Substitutions in a nanobody against a mycobacterial ABM domain-containing protein

The target, an ABM domain-containing protein from Mycobacteriaceae: MAITVLLELRFKPESVAAARELFGRALQDTRNFEGNLVTDVIIDEADEAHWIIYERWDSVEHDEAYRAFRAAEGRLVDLPALLAEPAVKTRYLDSDV

The starting nanobody, numbered sequentially along its chain: QVQLQESGGGLVQAGGSLRLSCAASAASFSTYIMGWYRQAPGKERAAAAAAGPSGVTNAADSVKGRFTISRDNAKNTVYLQMNSLKPEDTAVYYCAAMRDSDIVWSYWGQGTQVTVSS

Co-folded model of the target and the binder:
Amino acid sequence: MAITVLLELRFKPESVAAARELFGRALQDTRNFEGNLVTDVIIDEADEAHWIIYERWDSVEHDEAYRAFRAAEGRLVDLPALLAEPAVKTRYLDSDV
Amino acid sequence: QVQLQESGGGLVQAGGSLRLSCAASAASFSTYIMGWYRQAPGKERAAAAAAGPSGVTNAADSVKGRFTISRDNAKNTVYLQMNSLKPEDTAVYYCAAMRDSDIVWSYWGQGTQVTVSS
Repeated sequence: MAITVLLELRFKPESVAAARELFGRALQDTRNFEGNLVTDVIIDEADEAHWIIYERWDSVEHDEAYRAFRAAEGRLVDLPALLAEPAVKTRYLDSDV
Repeated sequence: QVQLQESGGGLVQAGGSLRLSCAASAASFSTYIMGWYRQAPGKERAAAAAAGPSGVTNAADSVKGRFTISRDNAKNTVYLQMNSLKPEDTAVYYCAAMRDSDIVWSYWGQGTQVTVSS
């Protein structure tokens, strides 16, 4: 069952350019990862340092495999230093409403 | 609030095997992403393997096929089975944990030394 993941990121203001470079490269892996259906960067109109990464995955298992990749081989070692606050990842189910 | 304790390190000959264990003191251990990292002399700490809450795993290319991470949620323990060991695998091995909703490792063990002689 396909799912949606929102990754909320709040960067230090001085780190936005570095974040664009990091994610520009990193999201190539994400978009090519098995089961990724969509990956979009959505930026707060009022705050360029506040991003949502909108992702759709074919299943919870595909999302978990991607996160395991980012926990090991695909680790983004430079990402934590760019954040002003801890990132938040939330998984959502589709609704018939 | 999570403490991690590695064990099983030691001296082993090249081509040999070793199994590391990491005991975790955590309520809700089954909800954490668990990982093994290593730091060789003069190098940066690097990921070796990770296991998600449901047991999906990933390993760094340098160890893929030789190292296997596993977890026993009933015992709050994660393991690293290391086979076909090479001198370049000599490092201090660290257990790490983070919540599934996090992208930064929140908890680290003190490390266990693995030395592979030729």

All structures and binding effects described here are predicted by computation, and none is measured in the laboratory.

Thr57→Ile, in CDR2, underperforms the starting design in silico by a wide margin. The threonine only grazes target Ala68, and the mutant has no reliable predicted pose. So small a contact does not explain the loss.

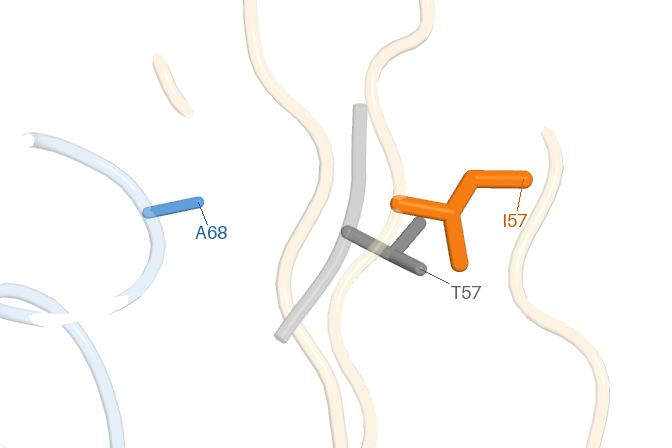
Thr57→Ile beside target Ala68, with the old side chain gray, the new one orange and target residues blue. Each close-up shows one of several predicted models, with close polar atoms joined by dashes; the discussion ignores those that don't recur across predictions.

Asn58→Tyr, also in CDR2, underperforms heavily in silico. The asparagine rests against target Ala68, Phe69 and Ala72 and hydrogen-bonds to the backbone of Glu73, where a helix gives way to a loop. No dependable pose emerges with tyrosine, whose ring may be too large to sit there and keep that bond.

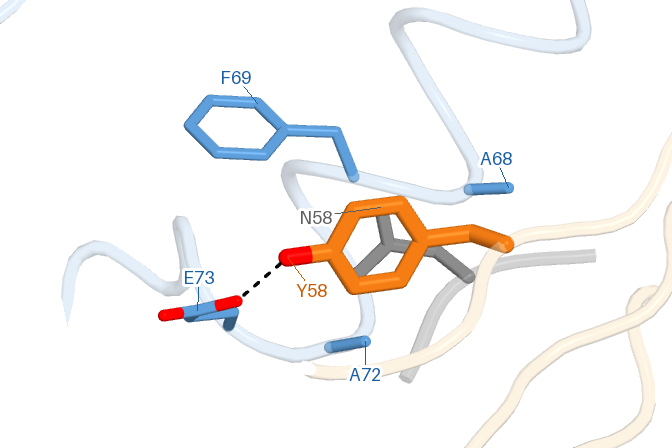
Asn58→Tyr with target Ala68, Phe69, Ala72 and Glu73.

Ser54→Asp + Ser101→Ala falls far short in silico and cannot be placed with confidence. In CDR2, Ser54 hydrogen-bonds to target Glu64, which an aspartate would tend to repel. In CDR3, Ser101 pairs backbone to backbone with target Lys89, a bond alanine could in principle keep. Charge is the likelier cause, but the two effects are not separated.

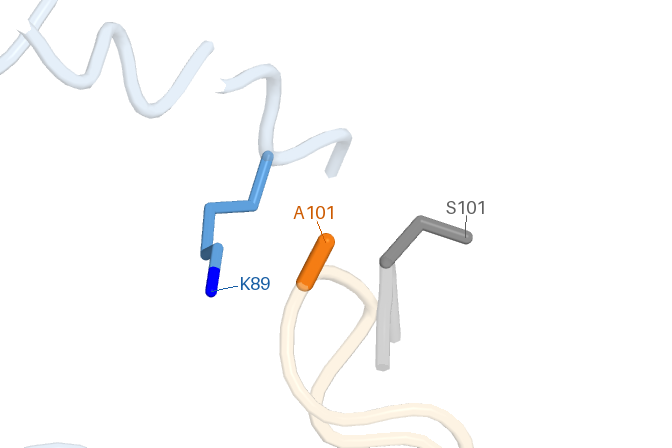
Ser101→Ala near target Lys89, with the mutant laid onto the earlier design's pose.

Ser54→His underperforms in silico. Histidine keeps the hydrogen bond to target Glu64 and also leans against that residue. Elsewhere, target Arg75 loses its bond to the backbone of binder Ile103 and meets framework Tyr37 instead, so the larger side chain may shift how the nanobody sits.

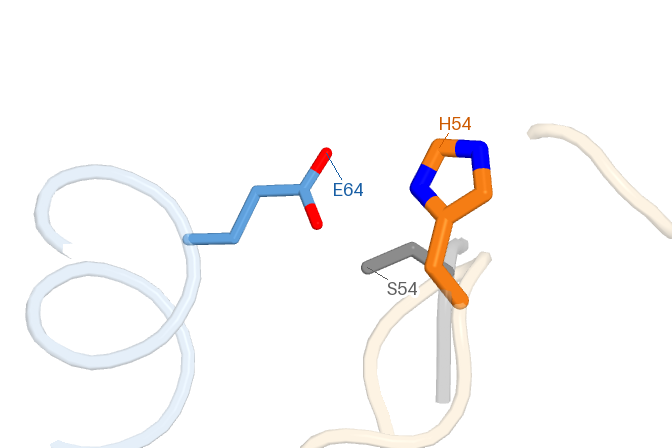
Ser54→His beside target Glu64.

Met98→Tyr + Asp100→Gln, both in CDR3, underperforms badly in silico, leaving the pose uncertain. Met98 lies lightly against target Ala71 and Arg75, while Asp100 forms salt bridges with Lys89 and Arg91 on a target strand. The mutant adds bulk and removes a charge at once, and either could be responsible.

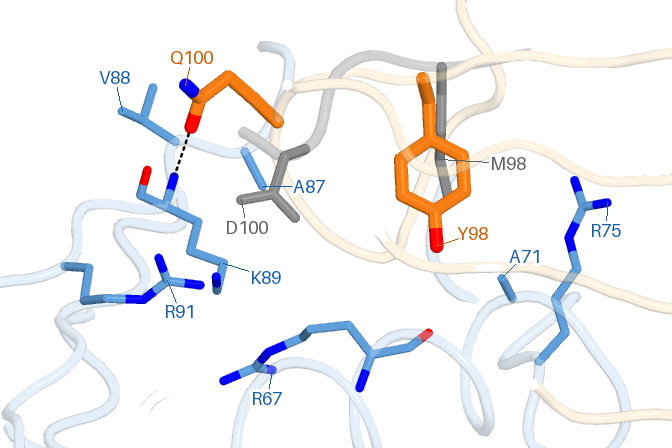
Met98→Tyr + Asp100→Gln with target Ala71, Arg75, Lys89 and Arg91.

Asp102→Glu, in CDR3, strongly outperforms the starting design in silico and becomes the running best. The aspartate has no lasting contact with the target, and the glutamate, one methylene longer with the same charge, just reaches target Ala87. That touch hardly accounts for so large a gain.

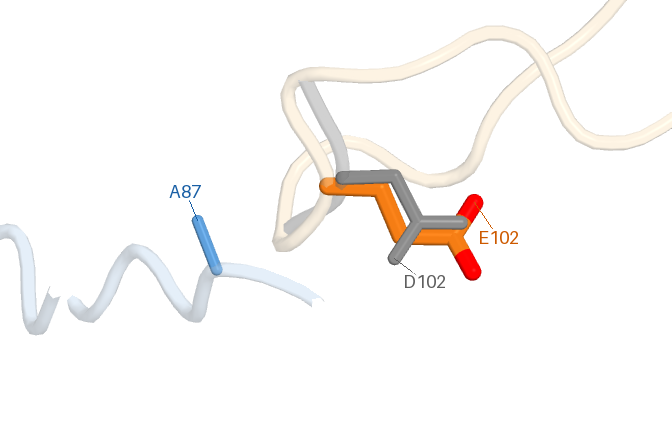
Asp102→Glu beside target Ala87.

Ile33→Tyr, in CDR1, underperforms the new running best in silico. Isoleucine brushes target Arg67 and Ala71, whereas tyrosine lies against Arg67. Binder Ser54 gains a backbone bond to target Glu64, and target Arg75 again trades its bond with Ile103 for contact with Tyr37. These mixed changes give no clear cause.

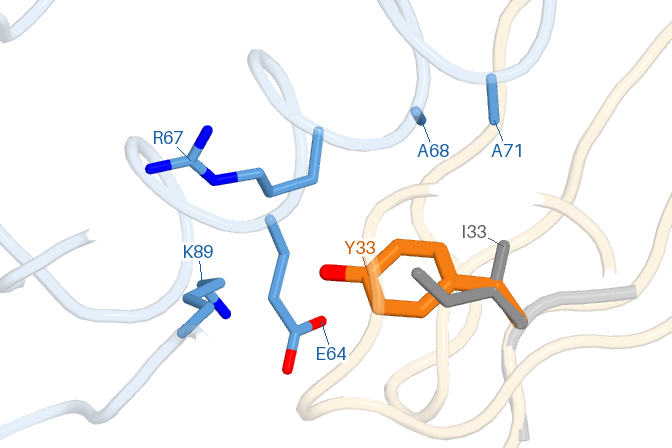
Ile33→Tyr with target Glu64, Arg67, Ala68 and Ala71.

Asp100→Lys performs about level with the running best in silico and is not kept. Both salt bridges, to target Lys89 and Arg91, disappear. The lysine's backbone bonds to target Arg67, while binder Val56 picks up target Glu64 and Ile103 picks up Lys89. Since even a charge reversal is tolerated, the salt bridges appear dispensable or easily compensated.

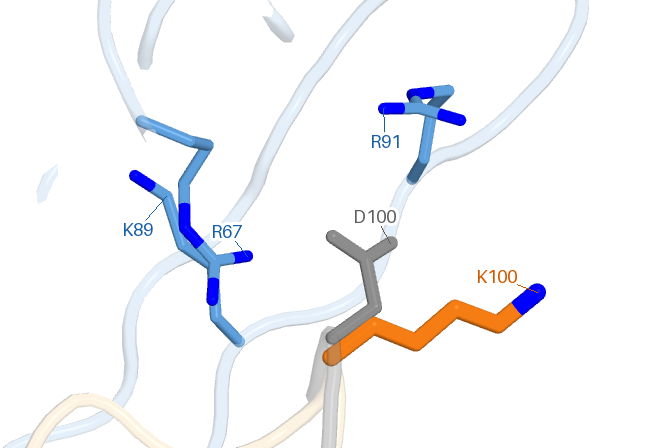
Asp100→Lys with target Arg67, Lys89 and Arg91.

Val56→Tyr, in CDR2, underperforms sharply in silico. Valine touches only target Ala65, while tyrosine spreads over Glu61, Glu64 and Ala65 on the same helix. Covering more surface is not enough, perhaps because the ring crowds the helix or shields its glutamates from water.

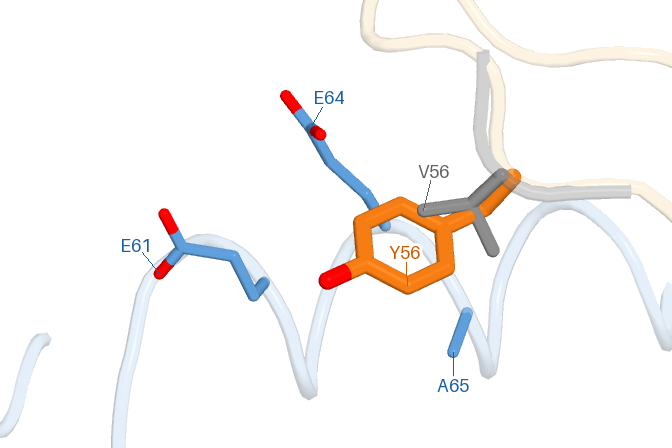
Val56→Tyr against target Glu61, Glu64 and Ala65.

With Asn58→Trp, the design underperforms severely in silico. As with tyrosine, no trustworthy pose remains. Two aromatic failures suggest that the site formed by target Ala68, Phe69, Ala72 and the Glu73 backbone suits a compact polar side chain.

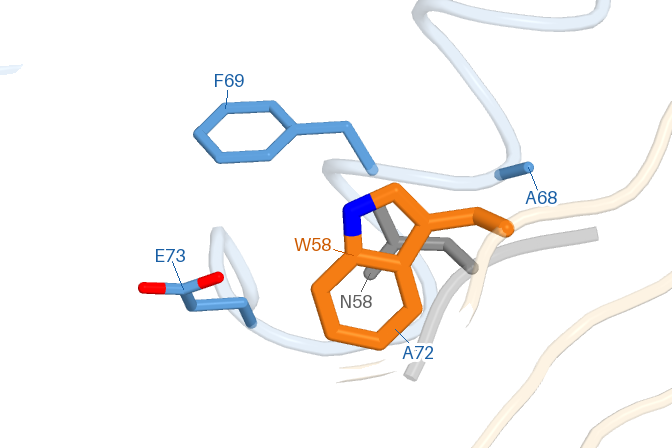
Asn58→Trp with target Ala68, Phe69, Ala72 and Glu73.

Met98→Phe underperforms the running best by a large margin in silico. Methionine's light contacts with target Ala71 and Arg75 go, and phenylalanine makes no stable ones. Binder Trp105 also leaves Ala71, and Arg75 moves from Ile103 to Tyr37. A rigid ring probably disturbs CDR3 where a flexible chain fits, which could also apply to the earlier Tyr98 mutant.

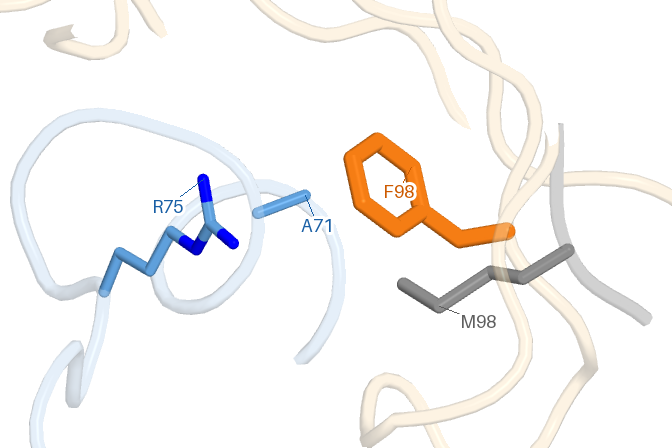
Met98→Phe near target Ala71 and Arg75.

Ala59→Asp, in CDR2, underperforms in silico. Alanine skims target Ala72 and Glu73, and aspartate keeps only the faint contact with Glu73. Another acid may be unwelcome there, since framework Asp61 already sits close to that glutamate. Target Arg75 once more swaps Ile103 for Tyr37.

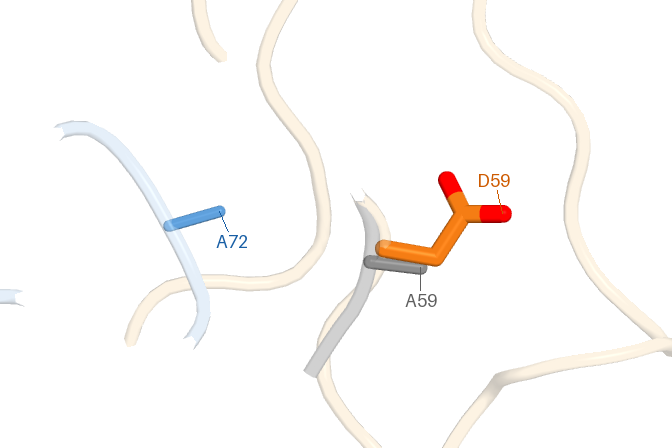
Ala59→Asp beside target Ala72.

Ser101→Asn + Ile103→Gly, in CDR3, underperforms markedly in silico and yields no credible pose. Ser101 pairs with the backbone of target Lys89, and Ile103 nestles among target Leu7, Leu79 and Ala87. Glycine would leave that hydrophobic patch uncovered and loosen the loop, a plausible cause, though the asparagine may contribute.

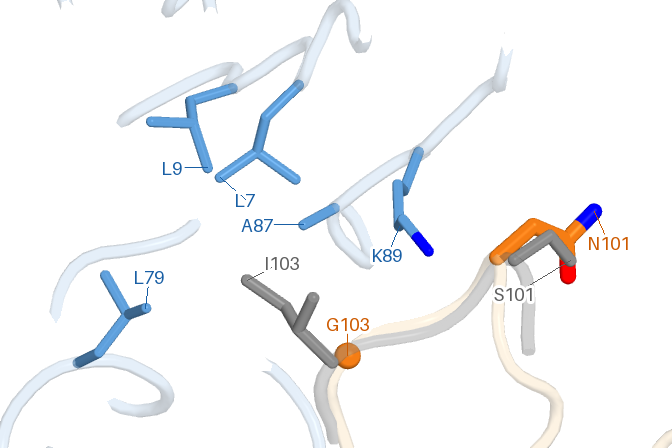
Ser101→Asn + Ile103→Gly with target Leu7, Leu9, Leu79, Ala87 and Lys89.

Val56→Ile + Trp105→Phe outperforms the running best in silico and replaces it, with Glu102 retained. Isoleucine extends the contact from target Ala65 to Glu61 with much less bulk than tyrosine. In CDR3, phenylalanine keeps tryptophan's contact with target Ala71 but gives up Arg75, which now lies against Tyr37. Neither substitution can be credited alone. The gain comes despite losing Asp100's salt bridges and the bond from Ile103 to Arg75, so that bond's loss is unlikely to be the whole explanation for earlier setbacks.

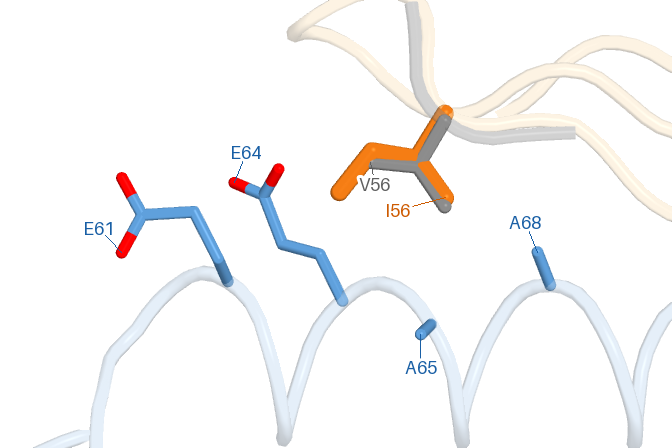
Val56→Ile with target Glu61, Glu64, Ala65 and Ala68.

Asn58→Ile + Ile103→Tyr underperforms this running best drastically in silico, with no convincing pose. Isoleucine at 58 has no side-chain donor for the backbone of target Glu73, and tyrosine at 103 may overfill the patch at target Leu7, Leu79 and Ala87. Either could be enough.

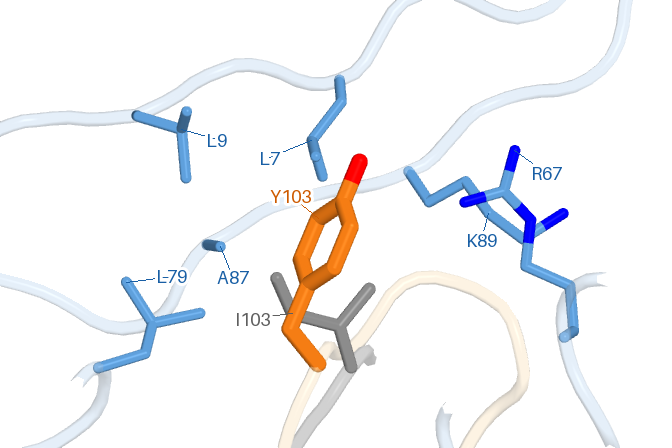
Ile103→Tyr near target Leu7, Leu79 and Ala87, with the mutant laid onto the earlier design's pose.

In silico, Ser54→Asp + Ile103→Val greatly underperforms. Aspartate trades serine's hydrogen bond for a close approach of like charges at target Glu64. The shorter valine still touches target Leu7 and Ala87 but no longer reaches Leu79. Both changes look unfavorable, and their shares are unknown.

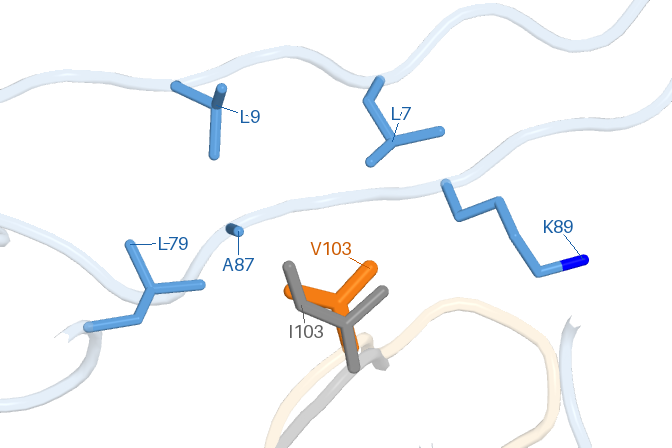
Ile103→Val with target Leu7, Leu9, Leu79, Ala87 and Lys89.

Ile33→Tyr, now made alongside Ile56 and Phe105, outperforms the running best in silico and is kept. Isoleucine here only grazes target Ala71, while tyrosine lies against Glu64 and Arg67. CDR2 also closes on Glu64, with Pro53 touching it and the backbones of Ser54 and Ile56 bonding to it, although Ile103 loses target Leu79. The same substitution did harm earlier, so its value seems to depend on the surrounding residues.

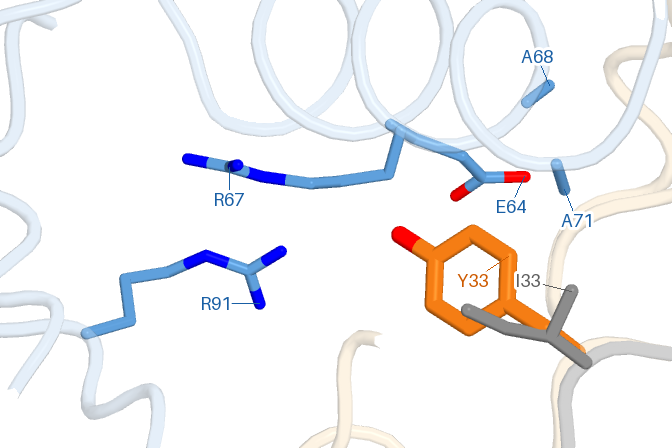
Ile33→Tyr with target Glu64, Arg67, Ala68 and Ala71.

This last mutant is the best overall. It carries Ile33→Tyr + Val56→Ile + Asp102→Glu + Trp105→Phe, far outperforms the starting design in silico and has a confidently predicted interface.

Its sequence: QVQLQESGGGLVQAGGSLRLSCAASAASFSTYYMGWYRQAPGKERAAAAAAGPSGITNAADSVKGRFTISRDNAKNTVYLQMNSLKPEDTAVYYCAAMRDSEIVFSYWGQGTQVTVSS

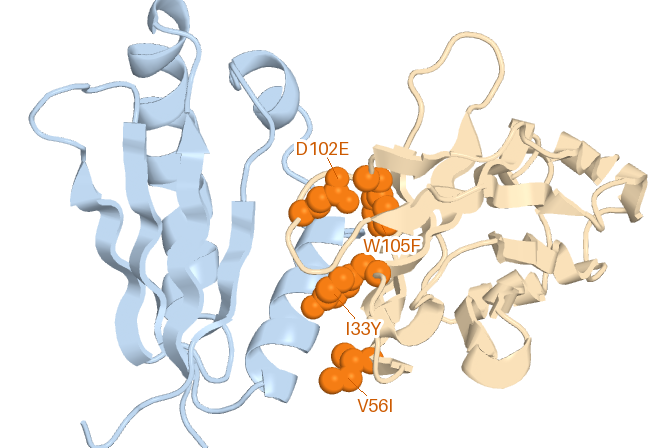
The final complex, with the target pale blue, the nanobody pale orange and the side chains that differ from the start as orange spheres.

The predictions favor a binder that closely follows the target helix from Glu61 to Ala71 and the loop beyond it. On the nanobody, that means a small neutral hydrogen-bonding residue, Ser54, at target Glu64, a modest aliphatic one, Ile56, over Glu61 and Ala65, and the compact amide of Asn58 at the Glu73 backbone. Tyr33 helps against target Glu64 and Arg67, but only in the design that also has Ile56 and Phe105. Binder Tyr37, Ala50 and Phe105 surround target Ala71.

In CDR3, the predictions favor keeping Ser101's backbone paired with target Lys89, a medium-sized hydrophobic Ile103 against Leu7 and Ala87, and Val104 against Pro80, though positions 101 and 103 are only changed in pairs and 104 is untested. Glutamate is preferred to aspartate at 102 for reasons the contacts leave open, and salt bridges from position 100 appear optional. The changes to avoid are aromatic rings at binder positions 56, 58 and 98, histidine at 54, isoleucine at 57, and new acids facing target Glu64 or Glu73.